# Reading a nanobody interface, swap by swap

Our starting design is a 117-residue nanobody modelled against a mostly helical patch of a TIGR03085 family protein from Bowdeniella. Every structure and binding effect here is a computed estimate that experiments would have to confirm.

Target sequence: MSLAQRERHSLIDLLGSVGPDAPTLCEGWTTADLAAHLFVRENRPRALPGMSGGRFRDVAEREMAQAFDELGYEGILARLAGGPPALMQVADAAMNTIEYFVHHEDVRRAGVVDSEEYVRPLSEADRVELARRLGLMAAAVPAPDAFPTYLHATDLPEPLTWKLRGATGPVARRVVGPVGEVTLWLLGRYDHARVSDDLRALP

Starting nanobody: EVQLVESGGGLVQPGGSLRLSCAASGGIFSLYIMGWFRQAPGKEREFVAAIGVGEGVTAYADSVKGRFTISADNSKNTAYLQMNSLKPEDTAVYYCAKIDPLWNVDWGQGTLVTVSS

The two are predicted to dock like this:
């Protein structure tokens, strides 16, 4: 079973346990909104950018509302548990590892006081797989601000560093921590990722 | 900025074949999902086929399984759609799409395929 598949199953179990009205780290989204988002991403291709013209956010919101009307929360979870449809089988190897890992943390960390359990343990194989996916994503992602940005994962068989695209300058941002935390930072969970995030002059 | 250049569309009789090509420039081709979508007059754009370039995993719409084959050539940064046993129902504008790891989608200009006797 792949990391993406295990994260899917764990997230679905958690969503069932906490119910549809719990908070998530996604601003403005409850667990119901998050579940519908995942369903629409996988099952409603007209919500992809450009499929229905230039108003894809409005289309995505409509598709989410329609999914609730048709299936309800439990119906959405049952459909997600059935696995990805054809297009998303392609994405499962490329994109769903990150997608499901990050959203699993979006539910786990919402409303949780900082503790040792906040950062869950990952096996070495899972850390290596996540690092491979992170490296591919980092090659495509611009730095989030004006500083050249370096990601450094510390919990791998060999420590790895990646540079994000686009920014140049004499001062760099260094983001350092376990690979799962660096992934959360890259995907915008700055306040919840347990990383060190420092500016340093480049040599 | 990725630019997508489609080619290979045209007029073909039922039962015939066409091969569509989509050359991508810019970016790192092996990071992408390359896909084909189509839009018939008066209808919404629909999924046809996709390939994860790095992994080689493919997917097809049920209506084209067994007749269409998607492939990618990393050395040429090009995705291909081999369309066999074409039916009048396959008539549409075919769009190449590139999906990156952040779910951004870039679209080609489209190439018309007409299946008519």
């Amino acid at each position: 079973m792949s990391l993406a598949q295990r994260e899917r199953h764990s997230l679905i179990d958690l969503l069932g346990s906490v119910g549809p009205d719990a908070p998530t780290l996604c601003e403005g989204w409850t667990t119901a909104d998050l579940a519908a988002h995942l369903f629409v991403r996988e099952n409603r291709p007209r919500a992809l950018p450009g499929m229905s013209g230039g108003r894809f956010r409005d289309v995505a919101e409509r598709e989410m509302a329609q999914a609730f009307d048709e299936l309800g929360y439990e119906g959405i979870l049952a459909r997600l548990a059935g696995g990805p449809p054809a297009l998303m089988q392609v994405a499962d190897a490329a994109m769903n590892t990150i997608e499901y890992f990050v959203h699993h943390e979006d539910v786990r960390r919402a409303g949780v006081v900082d503790s040792e359990e906040y950062v869950r343990p990952l096996s070495e194989a899972d850390r290596v797989e996540l690092a491979r996916r992170l490296g591919l994503m980092a090659a495509a992602v611009p730095a989030p601000d004006a500083f050249p940005t370096y990601l450094h994962a510390t919990d791998l068989p060999e420590p790895l560093t990646w540079k994000l695209r686009g920014a140049t300058g004499p001062v760099a941002r260094r983001v350092v921590g376990p690979v799962g935390e660096v992934t959360l930072w890259l995907l915008g969970r700055y306040d919840h990722a347990r990383v060190s995030d420092d500016l340093r002059a480049l040599p | 900025e990725v630019q997508l250049v489609e080619s290979g569309g045209g007029l073909v009789q039922p039962g015939g074949s066409l091969r569509l090509s989509c050359a991508a420039s810019g970016g790192i081709f092996s990071l992408y999902i390359m896909g084909w979508f189509r839009q018939a007059p008066g209808k919404e754009r629909e999924f046809v086929a996709a390939i994860g370039v790095g992994e080689g995993v493919t997917a097809y719409a049920d209506s084209v399984k067994g007749r269409f084959t998607i492939s990618a050539d990393n050395s040429k940064n090009t995705a291909y759609l081999q369309m066999n046993s074409l039916k009048p129902e396959d008539t549409a504008v075919y769009y190449c799409a590139k999906i990156d790891p952040l779910w951004n989608v870039d679209w080609g200009q489209g190439t018309l395929v007409t299946v008519s006797s």

Residues are numbered sequentially along each chain, with no antibody numbering scheme. The nanobody's CDR1 loop rests I28 and L31 against the target's A139, and I33 against its V90, A91 and M95. From CDR2, E55 forms a salt bridge with target R133. CDR3 sets P101 and L102 on target M137 and tucks W103 among target R41, M88, A91 and M95. The framework joins in too, covering the target's loop from L48 to M51.

Each mutant is built from the best design so far and compared with it. Swaps come in groups, so explanations for individual swaps are inferences.

## The loops around target M95 and M137

Does swapping I to D at position 33, E to N at 55 and L to S at 102 weaken or strengthen binding? It weakens predicted binding. The mutant can't be placed reliably, so we have only the old contacts to go on. Two greasy side chains, facing target M95 and M137, turn polar, and the charge that pairs with target R133 disappears.

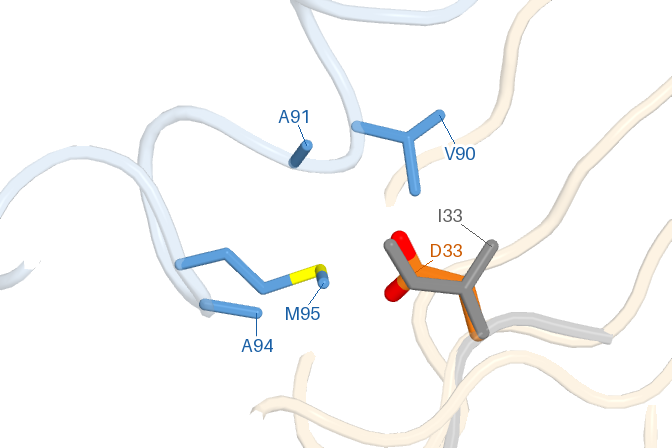
I to D at position 33, with the old side chain gray, the new one orange and target V90, A91, A94 and M95 blue. These views use one predicted model apiece and draw its polar contacts as dashes; a bond that most other predictions lack is treated as absent in the text.

How do T to H at position 58 and I to V at 99 change binding? They are predicted to erode it, and the mutant's placement is uncertain. Valine may be too short to reach target M95 as I99 does, while histidine adds bulk where T58 only grazes target V90.

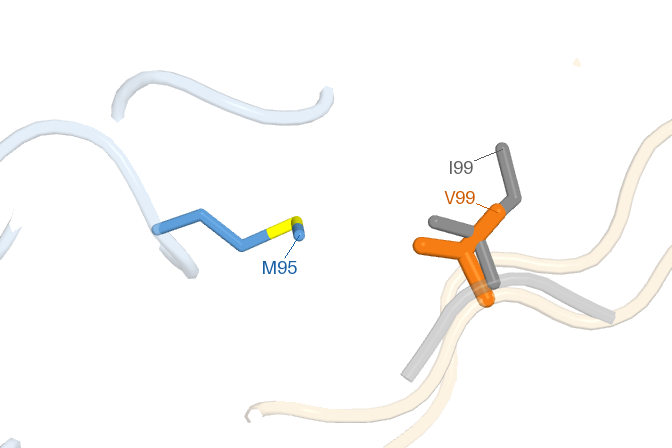
I to V at position 99, beside target M95.

How does binding shift, if at all, with L to I at position 31 and D to P at 100? The estimate shifts downward, with no dependable structure to inspect. Isoleucine branches closer to the backbone than leucine and may fit target L136 and A139 less well. D100 hardly meets the target, but proline there could bend CDR3.

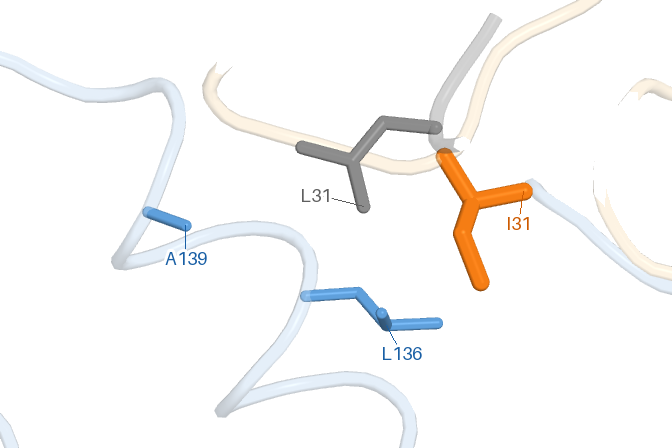
L to I at position 31, with target L136 and A139.

Does the mutant with L to F at position 31, D to E at 100 and P to I at 101 hold on more tightly? Seemingly not; its predicted grip loosens. Where it sits is unclear, but all three side chains grow, which might crowd target L136 to A140, the stretch that L31 and P101 cover.

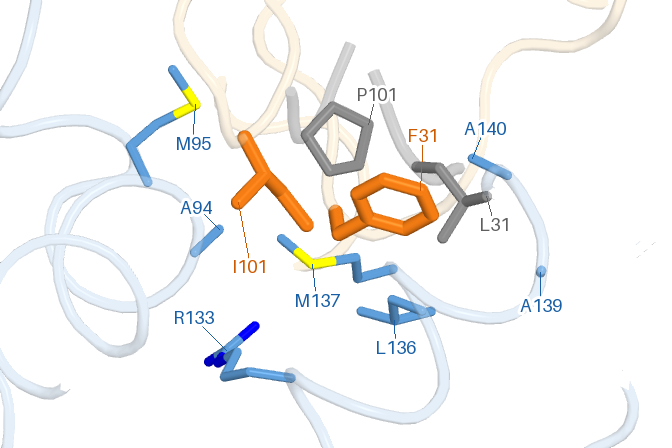
P to I at position 101 and L to F at 31, near target M95, L136, M137 and A140.

## The face along target A86 to A91

Do I to W at position 33 and A to R at 59 weaken or strengthen binding? They weaken it in the model, which finds no convincing fit. I33 already meets target V90, A91 and M95, and A59 lies against target A86, so much larger side chains may lack room.

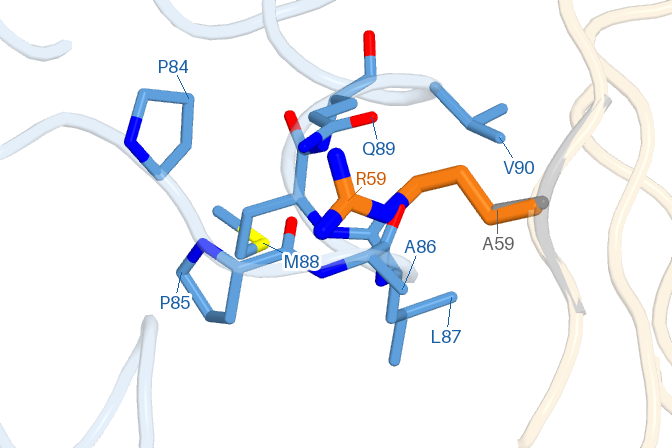
A to R at position 59, alongside target P84 through V90.

What do G to F at position 52, E to D at 55 and W to F at 103 do to binding? They lower computed affinity and leave the pose unresolved. Aspartate has less reach toward target R133, and phenylalanine probably underfills the tryptophan's site by target M88 and M95. Position 52 also acquires a ring where glycine just skims target V90.

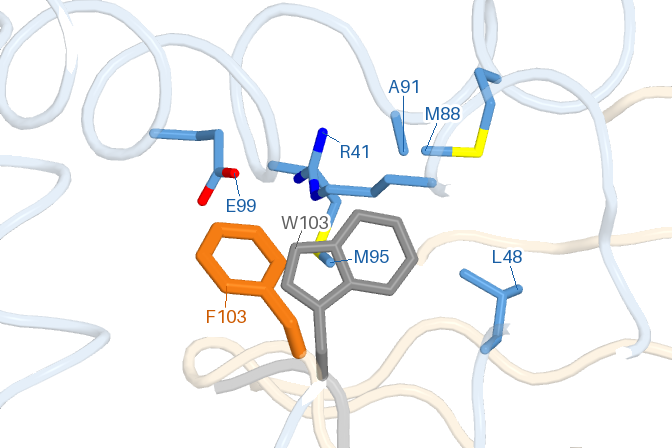
W to F at position 103, among target R41, L48, M88, A91, M95 and E99.

## Around target R165, A140 and A94

Which way, if any, does binding move with I to T at position 28 and T to N at 58? The prediction moves sharply upward, and this becomes the best design so far. Position 28 trades its contact with target A139 for a backbone hydrogen bond to target R165, while N58 stays at the fringe. The binder's Y32 now settles against target A94 and M95 and hydrogen-bonds to the backbone of A94. That resettling may outweigh the contacts lost with target L136 and A91.

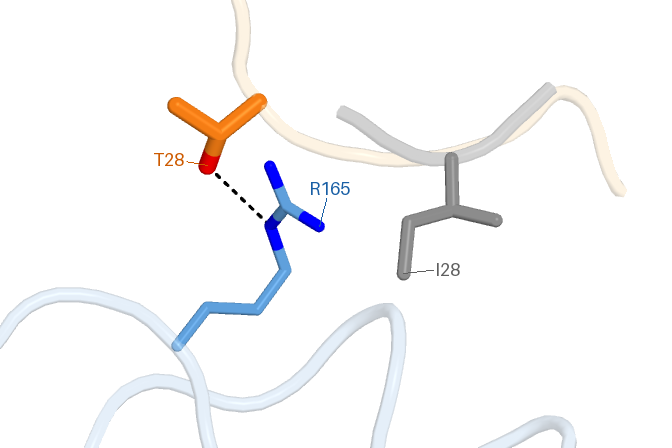
I to T at position 28, beside target R165.

Is the hold tighter with T to E at position 28 and P to R at 101? Seemingly not; the modelled grip loosens greatly, and no trustworthy pose emerges. Glutamate might look like a partner for target R165, but arginine brings a charge to proline's nonpolar site on target M137 and A140, a plausible cost.

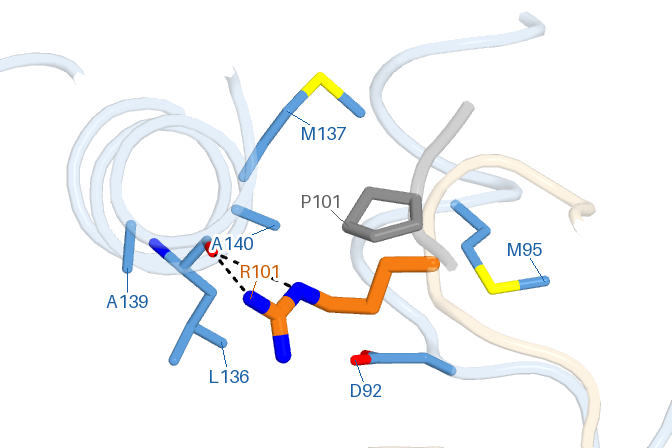
P to R at position 101, near target D92, M95, M137 and A140.

Do G to L at position 52, V to G at 57 and P to L at 101 weaken or strengthen binding? They strengthen predicted binding, and all three are carried forward. L52 spreads over target V90, A91 and A94, perhaps making up for the packing that V57 had on target Q89 and V90. Position 101 moves from target M137 and A140 to A94 and L136. The whole pose shifts: the binder's Y32 loses its recent contacts, and T28 hydrogen-bonds to the backbone of target A140.

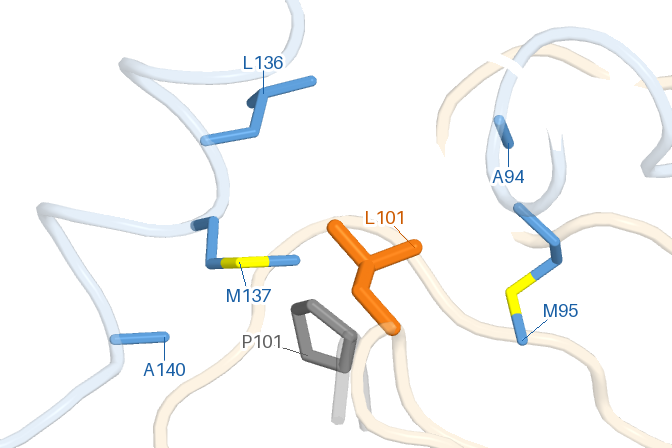
P to L at position 101, with target A94, M95, L136, M137 and A140.

## The surface from target V90 to M95

How is binding changed by I to Q at position 33 and G to V at 56? It is predicted to erode badly. Without a reliable pose, we can only suspect that glutamine's amide suits target A91 and M95 less than isoleucine does. G56 makes little contact, but valine could restrict the CDR2 turn.

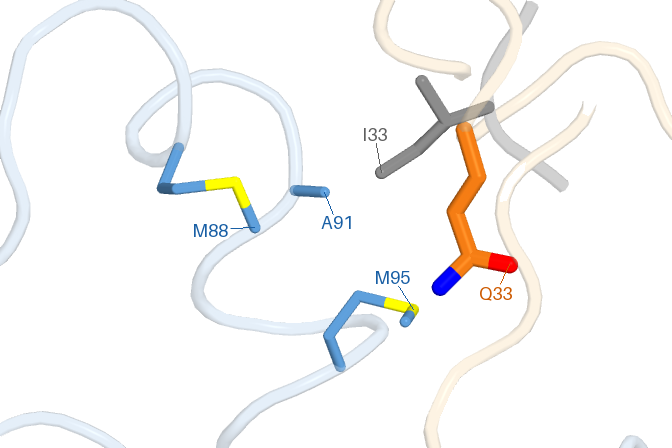
I to Q at position 33, facing target M88, A91 and M95.

Does binding shift with E to T at position 55, G to V at 57 and L to Q at 101? It shifts downward in the calculation. T55 has no lasting contact to replace the glutamate's salt bridges with target R132 and R133, a likely penalty. V57 merely brushes the surface, and position 101 exchanges target A94 and L136 for M95.

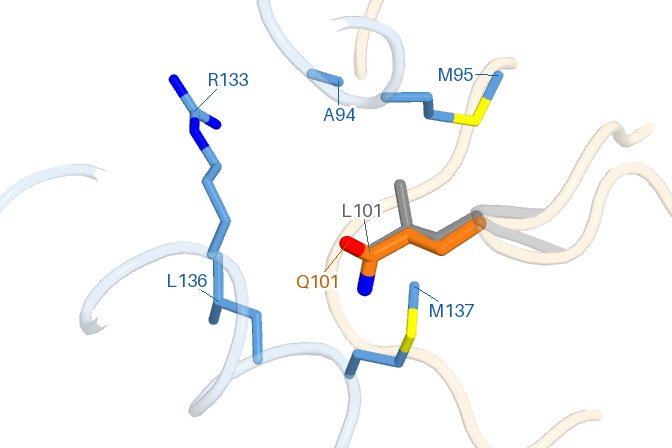
L to Q at position 101, near target A94, M95, R133, L136 and M137.

Do T to Y at position 28, I to L at 33 and L to R at 102 tighten the hold? Seemingly not; the predicted grip stays similar, and the swaps aren't kept. Y28 still lies against target A140 and R165 but lacks the threonine's hydrogen bond. L33 keeps target A91 and lets go of M95, which the binder's I99 picks up. R102 trades target V141 for L187 and stays on M137, perhaps using its long hydrocarbon stem.

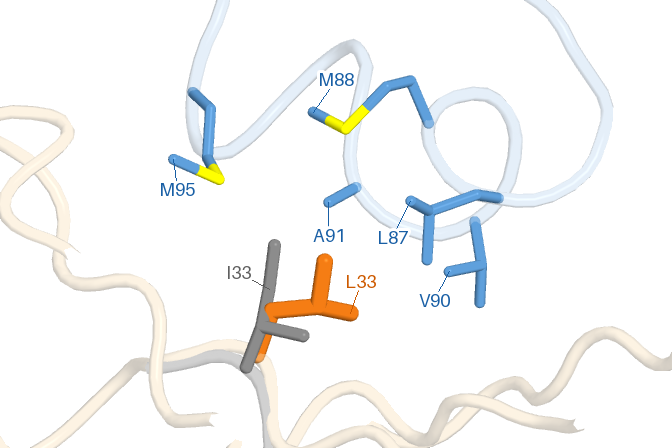
I to L at position 33, with target L87, M88, V90, A91 and M95.

## Between target L48 and L136

Do L to V at position 31 and D to N at 100 weaken or strengthen binding? They strengthen it in the model, giving a new best design so far. Position 31 moves from target A94 to L136, while N100, like the aspartate, scarcely reaches target M95. The benefit may lie farther away. Although some packing near target R46 to G50 is lost, the binder's W103 gains target L48 and N96, and its V105 forms a backbone-to-backbone hydrogen bond with target P49.

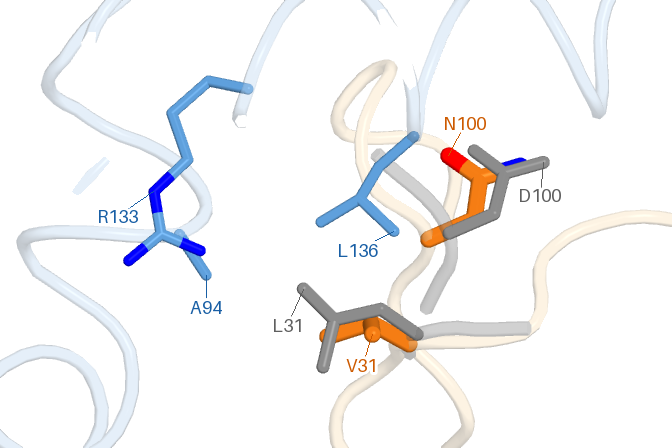
L to V at position 31 and D to N at 100, with target A94, R133 and L136.

What happens to binding with S to H at position 30, I to L at 33 and L to W at 52? Expected affinity falls steeply. W52 finds plenty to touch, including a hydrogen bond to the backbone of target L87, but it takes over I33's site on target M88, A91 and M95. L33 is left nearly idle, H30 finds no stable partner, and the binder's T28 and V31 lose packing. The large ring seems to gain its contacts at CDR1's expense.

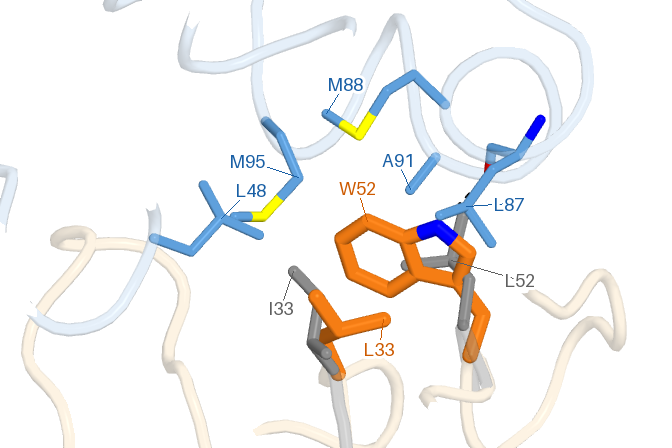
L to W at position 52 and I to L at 33, among target L48, L87, M88, A91 and M95.

How, if at all, do V to I at position 31, L to R at 101 and V to A at 105 shift binding? The estimate shifts far downward. I31 keeps target L136. Where leucine rested on target A94, R101 hydrogen-bonds to the backbones of target A94 and R133, but its positive charge lands near that of R133. Repulsion may outweigh those bonds, and A105 also loses the backbone bond to target P49.

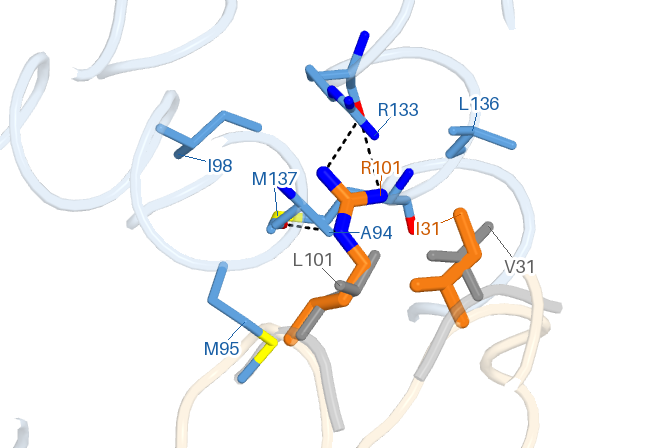
L to R at position 101 and V to I at 31, near target A94, M95, R133 and L136.

Does the mutant with E to D at position 55 and L to K at 101 hold on more tightly? Seemingly not; its computed grip is much looser, and its pose is uncertain. The shorter acid may struggle to reach target R133, while lysine puts a positive charge at a nonpolar contact with target A94.

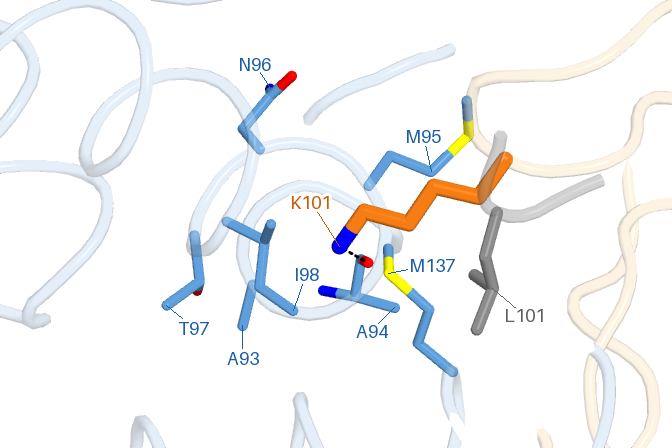
L to K at position 101, with target A93 through I98 and M137.

## The whole interface

The best design overall is predicted to bind far better than the start, with a confidently modelled interface. It carries I to T at position 28, L to V at 31, G to L at 52, V to G at 57, T to N at 58, D to N at 100 and P to L at 101.

Final nanobody: EVQLVESGGGLVQPGGSLRLSCAASGGTFSVYIMGWFRQAPGKEREFVAAILVGEGGNAYADSVKGRFTISADNSKNTAYLQMNSLKPEDTAVYYCAKINLLWNVDWGQGTLVTVSS

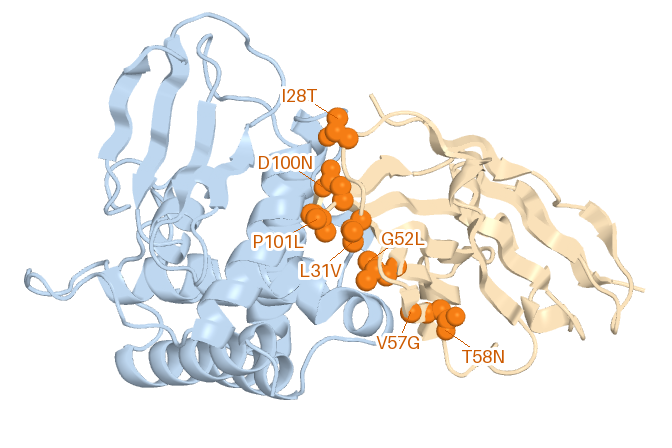
The final complex, with the target pale blue, the binder pale orange and side chains that differ from the start as orange spheres.

So what does this target want? No swap is tested alone, but the predictions favor medium-sized aliphatic side chains at the center: the binder's I33, L52 and L101 across target M88 to M95, and its V31 and L102 on target L136 and M137. They also favor keeping the large W103, which reaches from target R41 to M95 and hydrogen-bonds to target E99. The framework aromatics F37, F47 and W107 cover target P45, A86 and L87.

Around that core, the favored design uses well-placed polar contacts. T28 bonds to the backbone of target A140, V105 pairs its backbone with that of target P49, and the long acid E55 meets target R133. Every mutant that replaces E55 fares worse, even when the charge is kept.

The predictions argue against polar or very bulky residues at binder position 33, aromatic rings at 52, and positive charge at 101, although arginine appears tolerable next door at 102. They favor a snug nonpolar fit over extra hydrogen bonds that come with a displaced neighbor or with like charges side by side.